# Side-chain recognition between a minibinder and a DUF3237 protein

Target, a DUF3237 domain-containing protein from Deinococcus: MSQPSATPSEHLPQLGSELLFQISLELDYSGVQNIGAIPAGGRTVVPVSGGHFEGPRLRGQVLPGADWVLWRPDGAMLIDVRLALRTDDGATIAVVYTGLAYGKTEGAMTQFRNRQAVPDTDIYIRTAPRFETSDPRYDWLNRVLAVGHGYRNAEASGYRVFEIL

Starting minibinder, 65 residues: SSPLTKYLGQFPNLEEMKDAAKEMLEDSKAKGDASPKTVDKAIKAVENADNQDDVITLMLVHFFI

Backbone model:
């Protein structure tokens, strides 16, 4: 029985990507608002108080915003963030992203109690950021689509955000 | 429901749930999974929670966001 070919479809577009930046958010735990059970699941508003981002073409600080999290009944977490970024050279960039996080293993609690990171292969964390700015130096951000790849491991947590080419 | 929610849901009252949650947060700090400053903010928020649902929500925020 022959193996399937792993040949790319050279006459069709291939998905390309390029790193925009890595980003870490600081949360304001004291400001968390537990909306509670709604028809779609559990609603929590999580304030973002700050953070930082760094990439090849832009870097700076995260300005305050919030994540309007939905804890969906099937165990997924829906991400819905609005915030702004301030670049080191003074631009302000609005960011809106939705996303999905889903843990694939039943052992997540045991891993936390045993001081083990949850491997990337057991966690699916993806976002779809969009950007807005009036600064000419970053105007190109108004015309990109991006994907954020969230990660948590023993050494770090955050998101790597990639432009879709 | 998540495994975290099931674990915390076994505790019969707010104070026992808070004690379990703080133990998990101290373990997270010892492992280096988040900065000590971040963990200390989470501990303070758990200490100030008024009910078990809020403790569970804060723990979900810390570990999954």
């Amino acid at each position: 029985m022959s193996q399937p070919s792993a040949t790319p479809s050279e006459h069709l577009p291939q998905l390309g990507s390029e790193l925009l930046f890595q980003i870490s958010l600081e949360l304001d735990y004291s400001g968390v608002q537990n909306i509670g059970a709604i028809p779609a699941g559990g609603r929590t508003v999580v304030p973002v108080s700050g953070g930082h981002f760094e990439g090849p073409r832009l870097r700076g600080q995260v300005l305050p915003g919030a994540d309007w999290v939905l804890w969906r009944p099937d165990g997924a977490m829906l991400i819905d963030v609005r915030l702004a970024l301030r670049t080191d050279d003074g631009a302000t960039i609005a960011v809106v992203y939705t996303g999905l996080a889903y843990g694939k293993t039943e052992g997540a609690m045991t891993q936390f109690r045993n001081r083990q990171a949850v491997p990337d292969t057991d966690i699916y964390i993806r976002t779809a950021p969009r950007f807005e700015t009036s600064d000419p130096r970053y105007d190109w951000l108004n015309r990109v689509l991006a994907v954020g790849h969230g990660y948590r491991n023993a050494e770090a947590s955050g998101y790597r955000v990639f432009e879709i080419l | 429901s998540s495994p975290l929610t099931k674990y915390l849901g076994q505790f019969p009252n707010l104070e026992e749930m808070k004690d379990a949650a703080k133990e998990m947060l101290e373990d997270s700090k010892a492992k280096g999974d988040a900065s000590p400053k971040t963990v200390d903010k989470a501990i303070k928020a758990v200490e100030n929670a008024d009910n078990q649902d809020d403790v569970i929500t804060l723990m979900l925020v810390h570990f999954f966001i």

The site combined strand residues of the target, including Leu27, Asn34, Val46, Trp71, Met77 and Arg152, with helical residues such as Tyr29, Met109 and Arg113 and neighbouring loops. The binder met it mainly through its fourth helix and C-terminus. All structures and outcomes were computed, so experiments might show different effects. Each mutation was made in the template, the best binder design up to that point, and the partners named for a binder residue belong to the target.

1. Leucine 58, which lay against Val32 from the fourth helix, was changed to proline. Under this mutation, interaction with the target was predicted to be strongly disfavoured, and the template stood. No reliable pose emerged. Proline lacks a backbone NH and probably disrupted the helix.

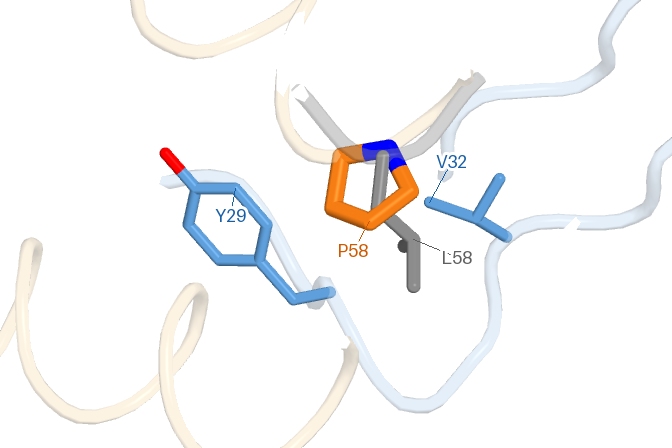
Leucine 58 to proline, laid onto the earlier pose by target Tyr29 and Val32, with the old side chain gray, the new one orange and target residues blue. Throughout, dashed lines are the polar contacts of just the one model drawn; some don't hold up in repeat predictions, and the text doesn't count them.

2. Leucine 60, resting on Trp71 from the same helix, was changed to methionine. The computed comparison came out better, and the variant became the template. Methionine kept the Trp71 contact, while the pose shifted and binder Tyr7 left Met109. A flexible, sulfur-containing chain may have fitted the indole more comfortably.

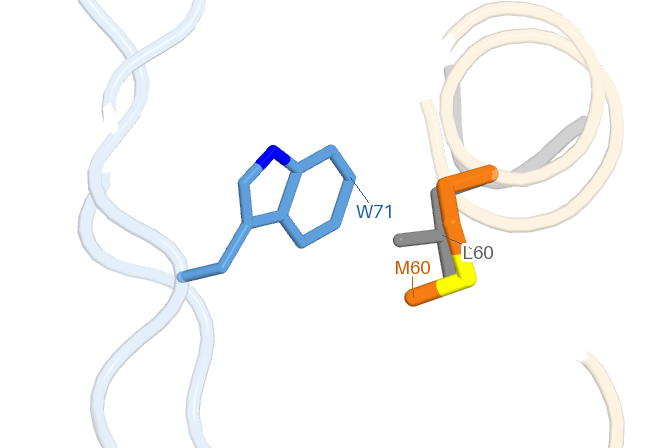
Leucine 60 to methionine, beside target Trp71.

3. The terminal isoleucine 65, nestled among Leu27, Val69, Trp71 and Met77, was changed to valine. Judged against the template, this conferred improved predicted binding and was carried forward. Valine retained the same partners, suggesting that the hydrophobic pocket accommodated the smaller branched chain more easily.

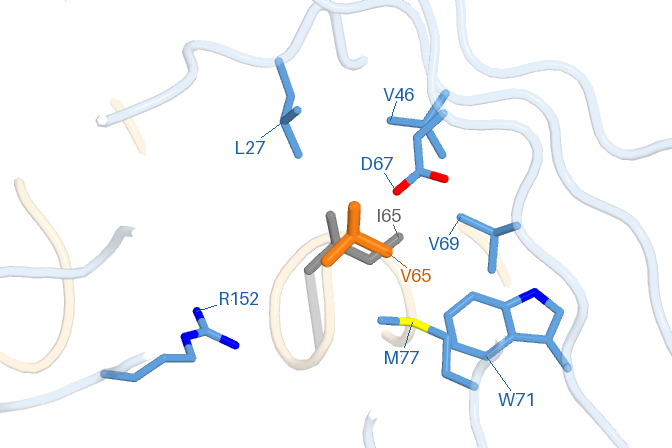
Isoleucine 65 to valine, among target Leu27, Val69, Trp71 and Met77.

4. Alanine 42, which faced Tyr29 from the third helix, was changed to arginine. The variant looked like a far worse binder in the model and was dropped. It could not be placed with confidence, perhaps because a long, charged chain found no room there.

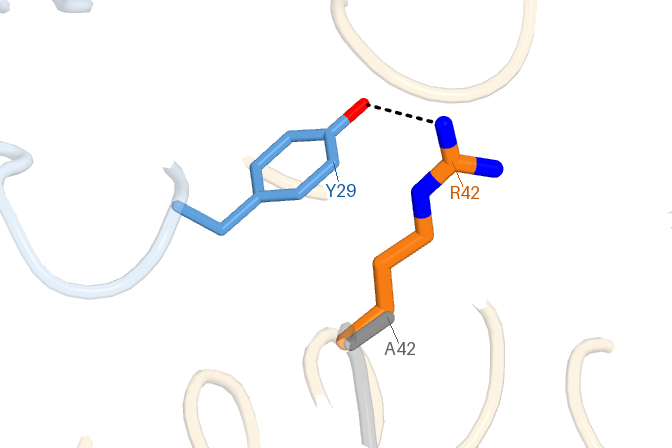
Alanine 42 to arginine, near target Tyr29.

5. Threonine 57 in the fourth helix, hydrogen-bonded to Asn34 and packed against it and Thr44, was changed to valine. The predicted result was a wash, so threonine stayed. Valine preserved the packing without the hydrogen bond, and binder Phe63 lost its backbone bond to Arg152. Shape apparently mattered more than the hydroxyl.

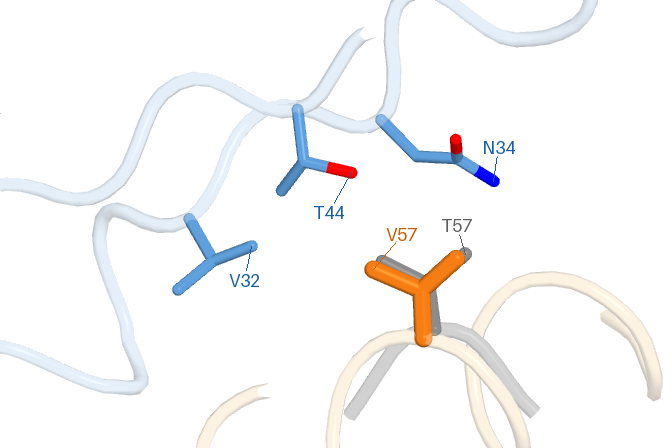
Threonine 57 to valine, beside target Val32, Asn34 and Thr44.

6. Valine 65, in the pocket of Leu27, Val69, Trp71 and Met77, was changed to arginine. Interaction was predicted to be heavily disfavoured, and valine remained. Arginine still touched Leu27, formed a salt bridge with Asp67 and hydrogen-bonded to Tyr159, but left the other pocket residues. Binder Thr57 also lost its bond to Asn34. The new polar contacts seemingly could not repay the lost hydrophobic packing.

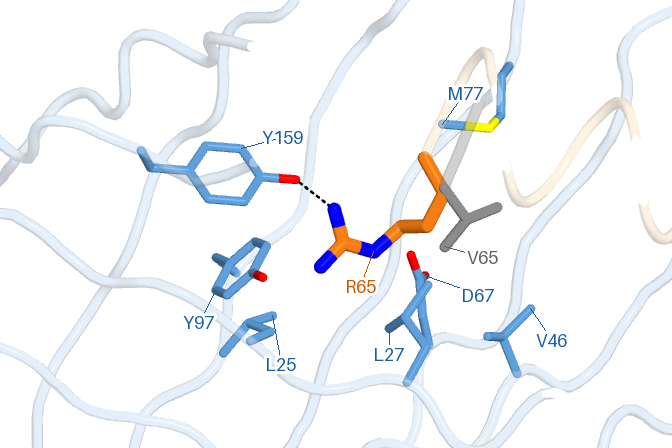
Valine 65 to arginine, with target Leu27, Asp67, Met77 and Tyr159.

7. Phenylalanine 64, lying against Trp71 and Met77 at the end of the fourth helix, was changed to histidine. The computed comparison was far worse, and the mutation was discarded. Histidine held only Met77, and the pose moved. Binder Val65 lost Leu27 and Trp71, and binder Phe63 its backbone bond to Arg152. The smaller, polar ring probably anchored the C-terminus poorly.

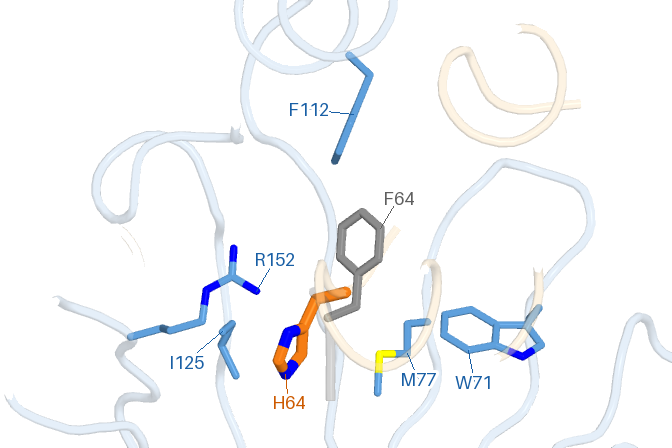
Phenylalanine 64 to histidine, with target Trp71, Met77 and Arg152.

8. Glycine 32, a loop residue that only grazed Ala154, was changed to alanine. This conferred no clear change in predicted binding, and glycine was kept. Alanine remained just as peripheral, while backbone bonding to Arg152 passed from binder His62 and Phe63 to binder Val65. The loop appeared to tolerate a methyl group.

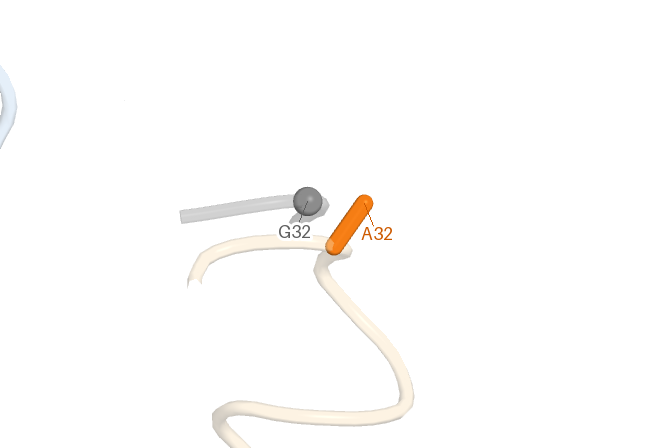
Glycine 32 to alanine, with no target residue near enough to draw.

9. The same glycine 32, at the edge of Ala154, was changed to threonine. The variant looked like a worse binder in the model and was set aside. Threonine itself hardly met the target. Binder Asp27 gained a salt bridge to Arg115 and binder Asp33 reached Ala156 and Ser157, but binder Lys41 left Tyr29 and binder His62 and Phe63 lost their bonds to Arg152. Since alanine had also broken those bonds, the cost may instead have lain in loop conformation.

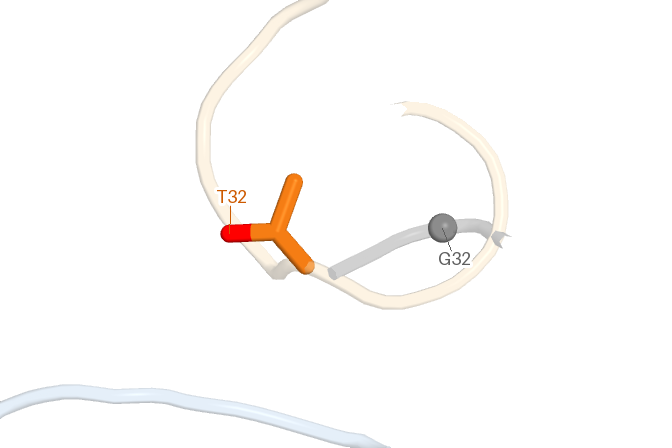
Glycine 32 to threonine, with the old binder laid onto the new pose and no target residue near enough to draw.

10. Aspartate 53, which brushed Asn34 from the fourth helix, was changed to glutamate. The prediction amounted to a draw, leaving the template unchanged. Glutamate skimmed Asn34 and Gly36, and its extra length apparently found nothing to grip.

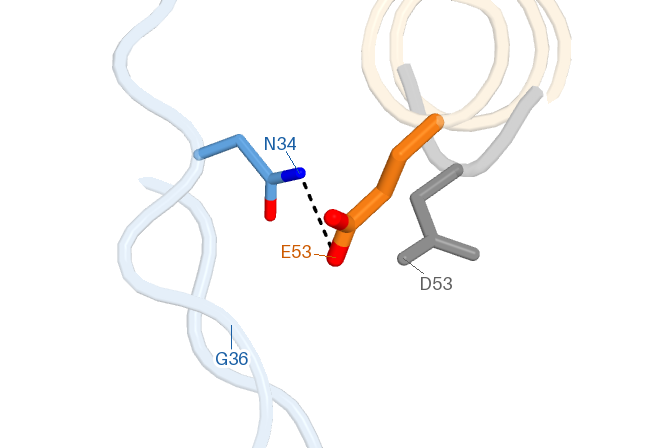
Aspartate 53 to glutamate, near target Asn34 and Gly36.

11. Histidine 62 in the fourth helix was changed to phenylalanine. It had packed against and hydrogen-bonded to Tyr29, with its backbone bonded to Arg152. Interaction was predicted to be favoured, and the variant became the template. Phenylalanine gave up the Tyr29 hydrogen bond but kept the other contacts. Binder Val61 gained Tyr29 and binder Phe64 gained Met109, while binder Lys41 left Tyr29. Nonpolar packing on the tyrosine was probably worth more than the polar bond.

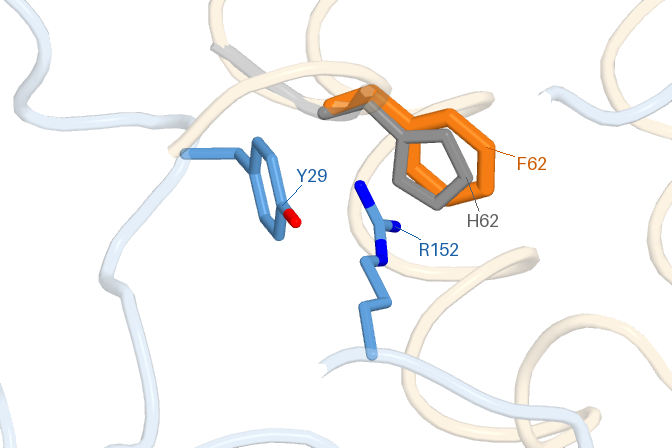
Histidine 62 to phenylalanine, with target Tyr29 and Arg152.

12. Glycine 32, still in marginal contact with Ala154, was changed to serine. The computed comparison came out worse, so glycine stayed. Serine made no lasting contact, although binder Val61 gained Val32. The contacts did not explain the decline, but both hydroxyl-bearing replacements had now fared worse where alanine had been neutral.

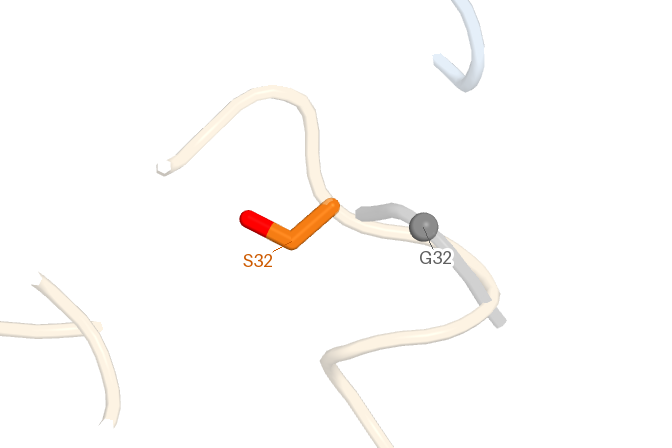
Glycine 32 to serine, with the old binder laid onto the new pose and no target residue near enough to draw.

13. Aspartate 33, a loop residue lightly touching Asn153 and Ala154, was changed to tryptophan. Judged against the template, this left predicted binding about the same and was not adopted. The indole settled against Phe112, Arg115 and Ala154, so added contact at this rim evidently did not guarantee a gain.

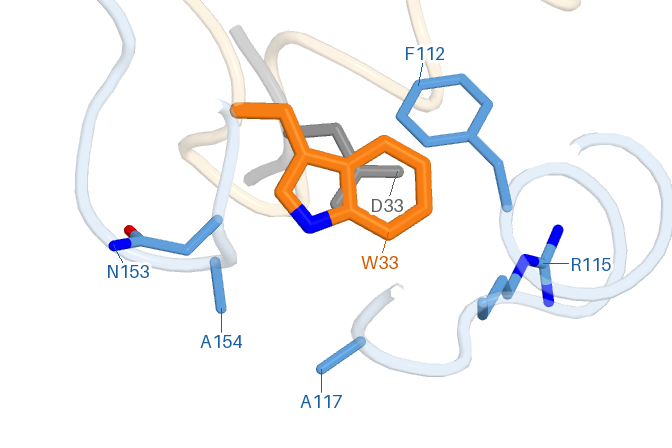
Aspartate 33 to tryptophan, with target Phe112, Arg115, Asn153 and Ala154.

14. Threonine 38, which leaned on Tyr29 from the third helix, was changed to leucine. The variant looked like a better binder in the model and became the template. Leucine lay against Glu155 instead, presumably along its aliphatic stem. Binder Asp33 gained Asn114, binder Val61 gained Val32, and the backbone of binder Phe62 bonded to Arg115. Meanwhile binder Ala42 loosened from Tyr29, and binder Phe63 and Phe64 left Phe112. The benefit may have come from this wider resettling.

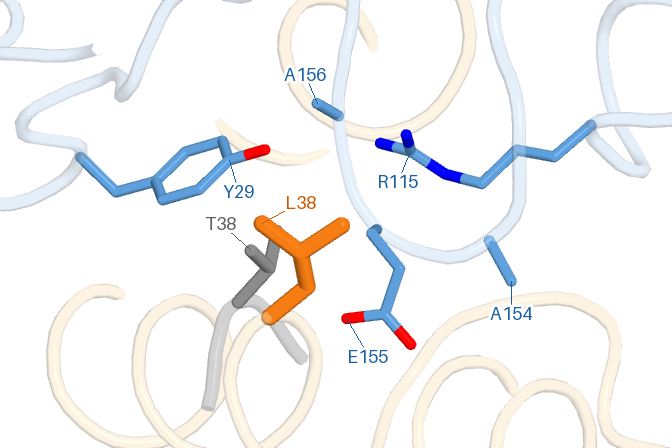
Threonine 38 to leucine, with target Tyr29, Arg115 and Glu155.

15. Phenylalanine 63 in the fourth helix, packed on Arg113 and backbone-bonded to Arg152, was changed to aspartate. The prediction was a large step backward, and phenylalanine was retained. No dependable pose was found. Despite the nearby arginines, a short carboxylate apparently could not replace the ring's broad nonpolar surface.

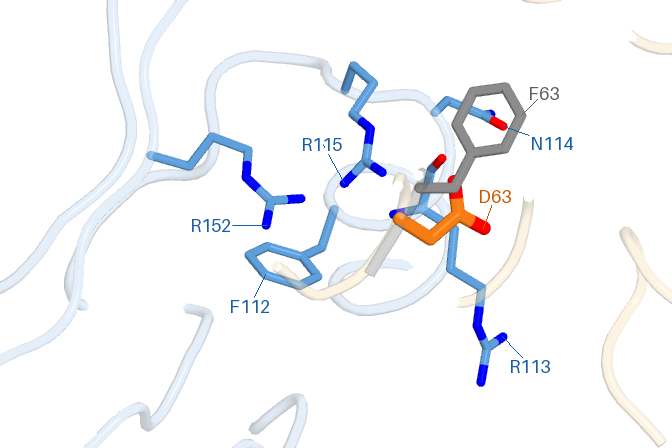
Phenylalanine 63 to aspartate, with target Phe112, Arg113, Arg115 and Arg152.

16. Serine 35, a loop residue bonded to the Ala154 backbone through both its own backbone and its hydroxyl, was changed to threonine. Predicted interaction was essentially unaffected, and serine stayed. Threonine kept the backbone bond and traded the hydroxyl bond for packing on Ala154 and Glu155, seemingly an even exchange.

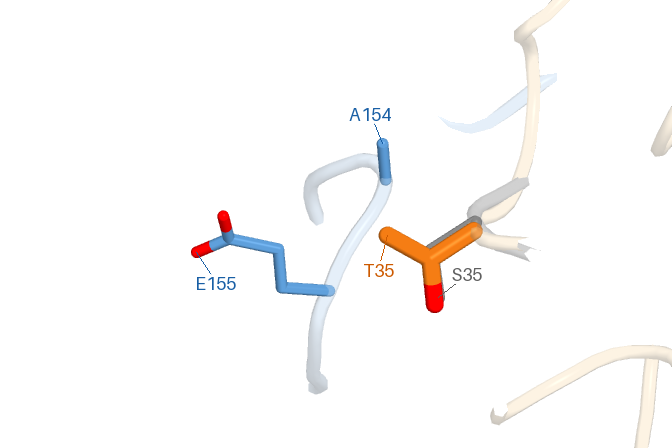
Serine 35 to threonine, beside target Ala154 and Glu155.

17. Alanine 42, by now only just reaching Tyr29, was changed to leucine. The computed comparison was far worse, and alanine remained. Leucine did pack on Tyr29, but the pose shifted. Binder Asp33 lost Asn114, binder Val61 lost Val32, and binder Ser35 lost its backbone bond to Ala154. Together with the arginine result, this pointed to bulk as the likely problem.

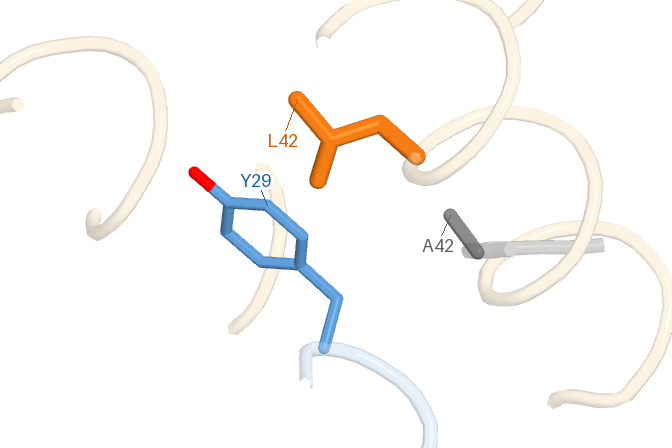
Alanine 42 to leucine, beside target Tyr29.

The best design carried leucine 60 to methionine, isoleucine 65 to valine, histidine 62 to phenylalanine and threonine 38 to leucine. It had a confidently modelled interface and was predicted to bind far better than the start.

Final minibinder: SSPLTKYLGQFPNLEEMKDAAKEMLEDSKAKGDASPKLVDKAIKAVENADNQDDVITLMMVFFFV

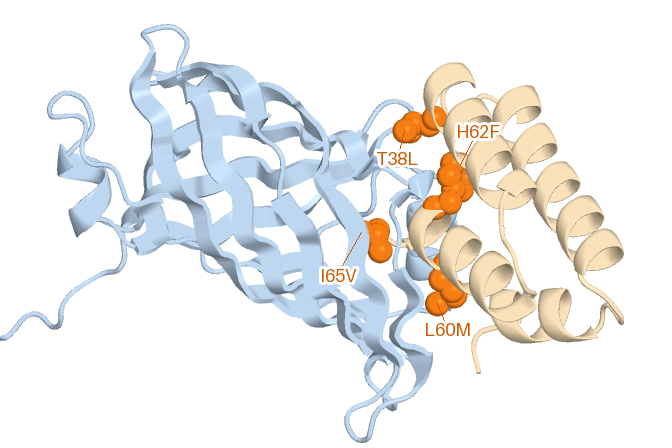
The final complex, with the target pale blue, the binder pale orange and the side chains that differ from the start as orange spheres.

The predictions favoured an intact fourth helix with a hydrophobic end. In the binder, Leu58, Val61 and Phe62 covered Tyr29, Met60 and Phe64 met Trp71, Phe63 lay on Arg113, and the compact Val65 sat among Leu27, Trp71 and Met77. Leucine at binder position 38 added packing on Glu155. Hydrogen bonds to target Asn34, Arg152 and Ala154 surrounded this core, although the hydroxyls of binder residues 35 and 57 offered no clear advantage over extra packing.

The predictions argued against proline at binder position 58, polar or charged replacements at 63 to 65, bulk at 42, and serine or threonine at 32. Larger side chains at 33 and 53 brought no expected gain. Above all, they favoured nonpolar side chains sized to the space around target Tyr29 and Trp71.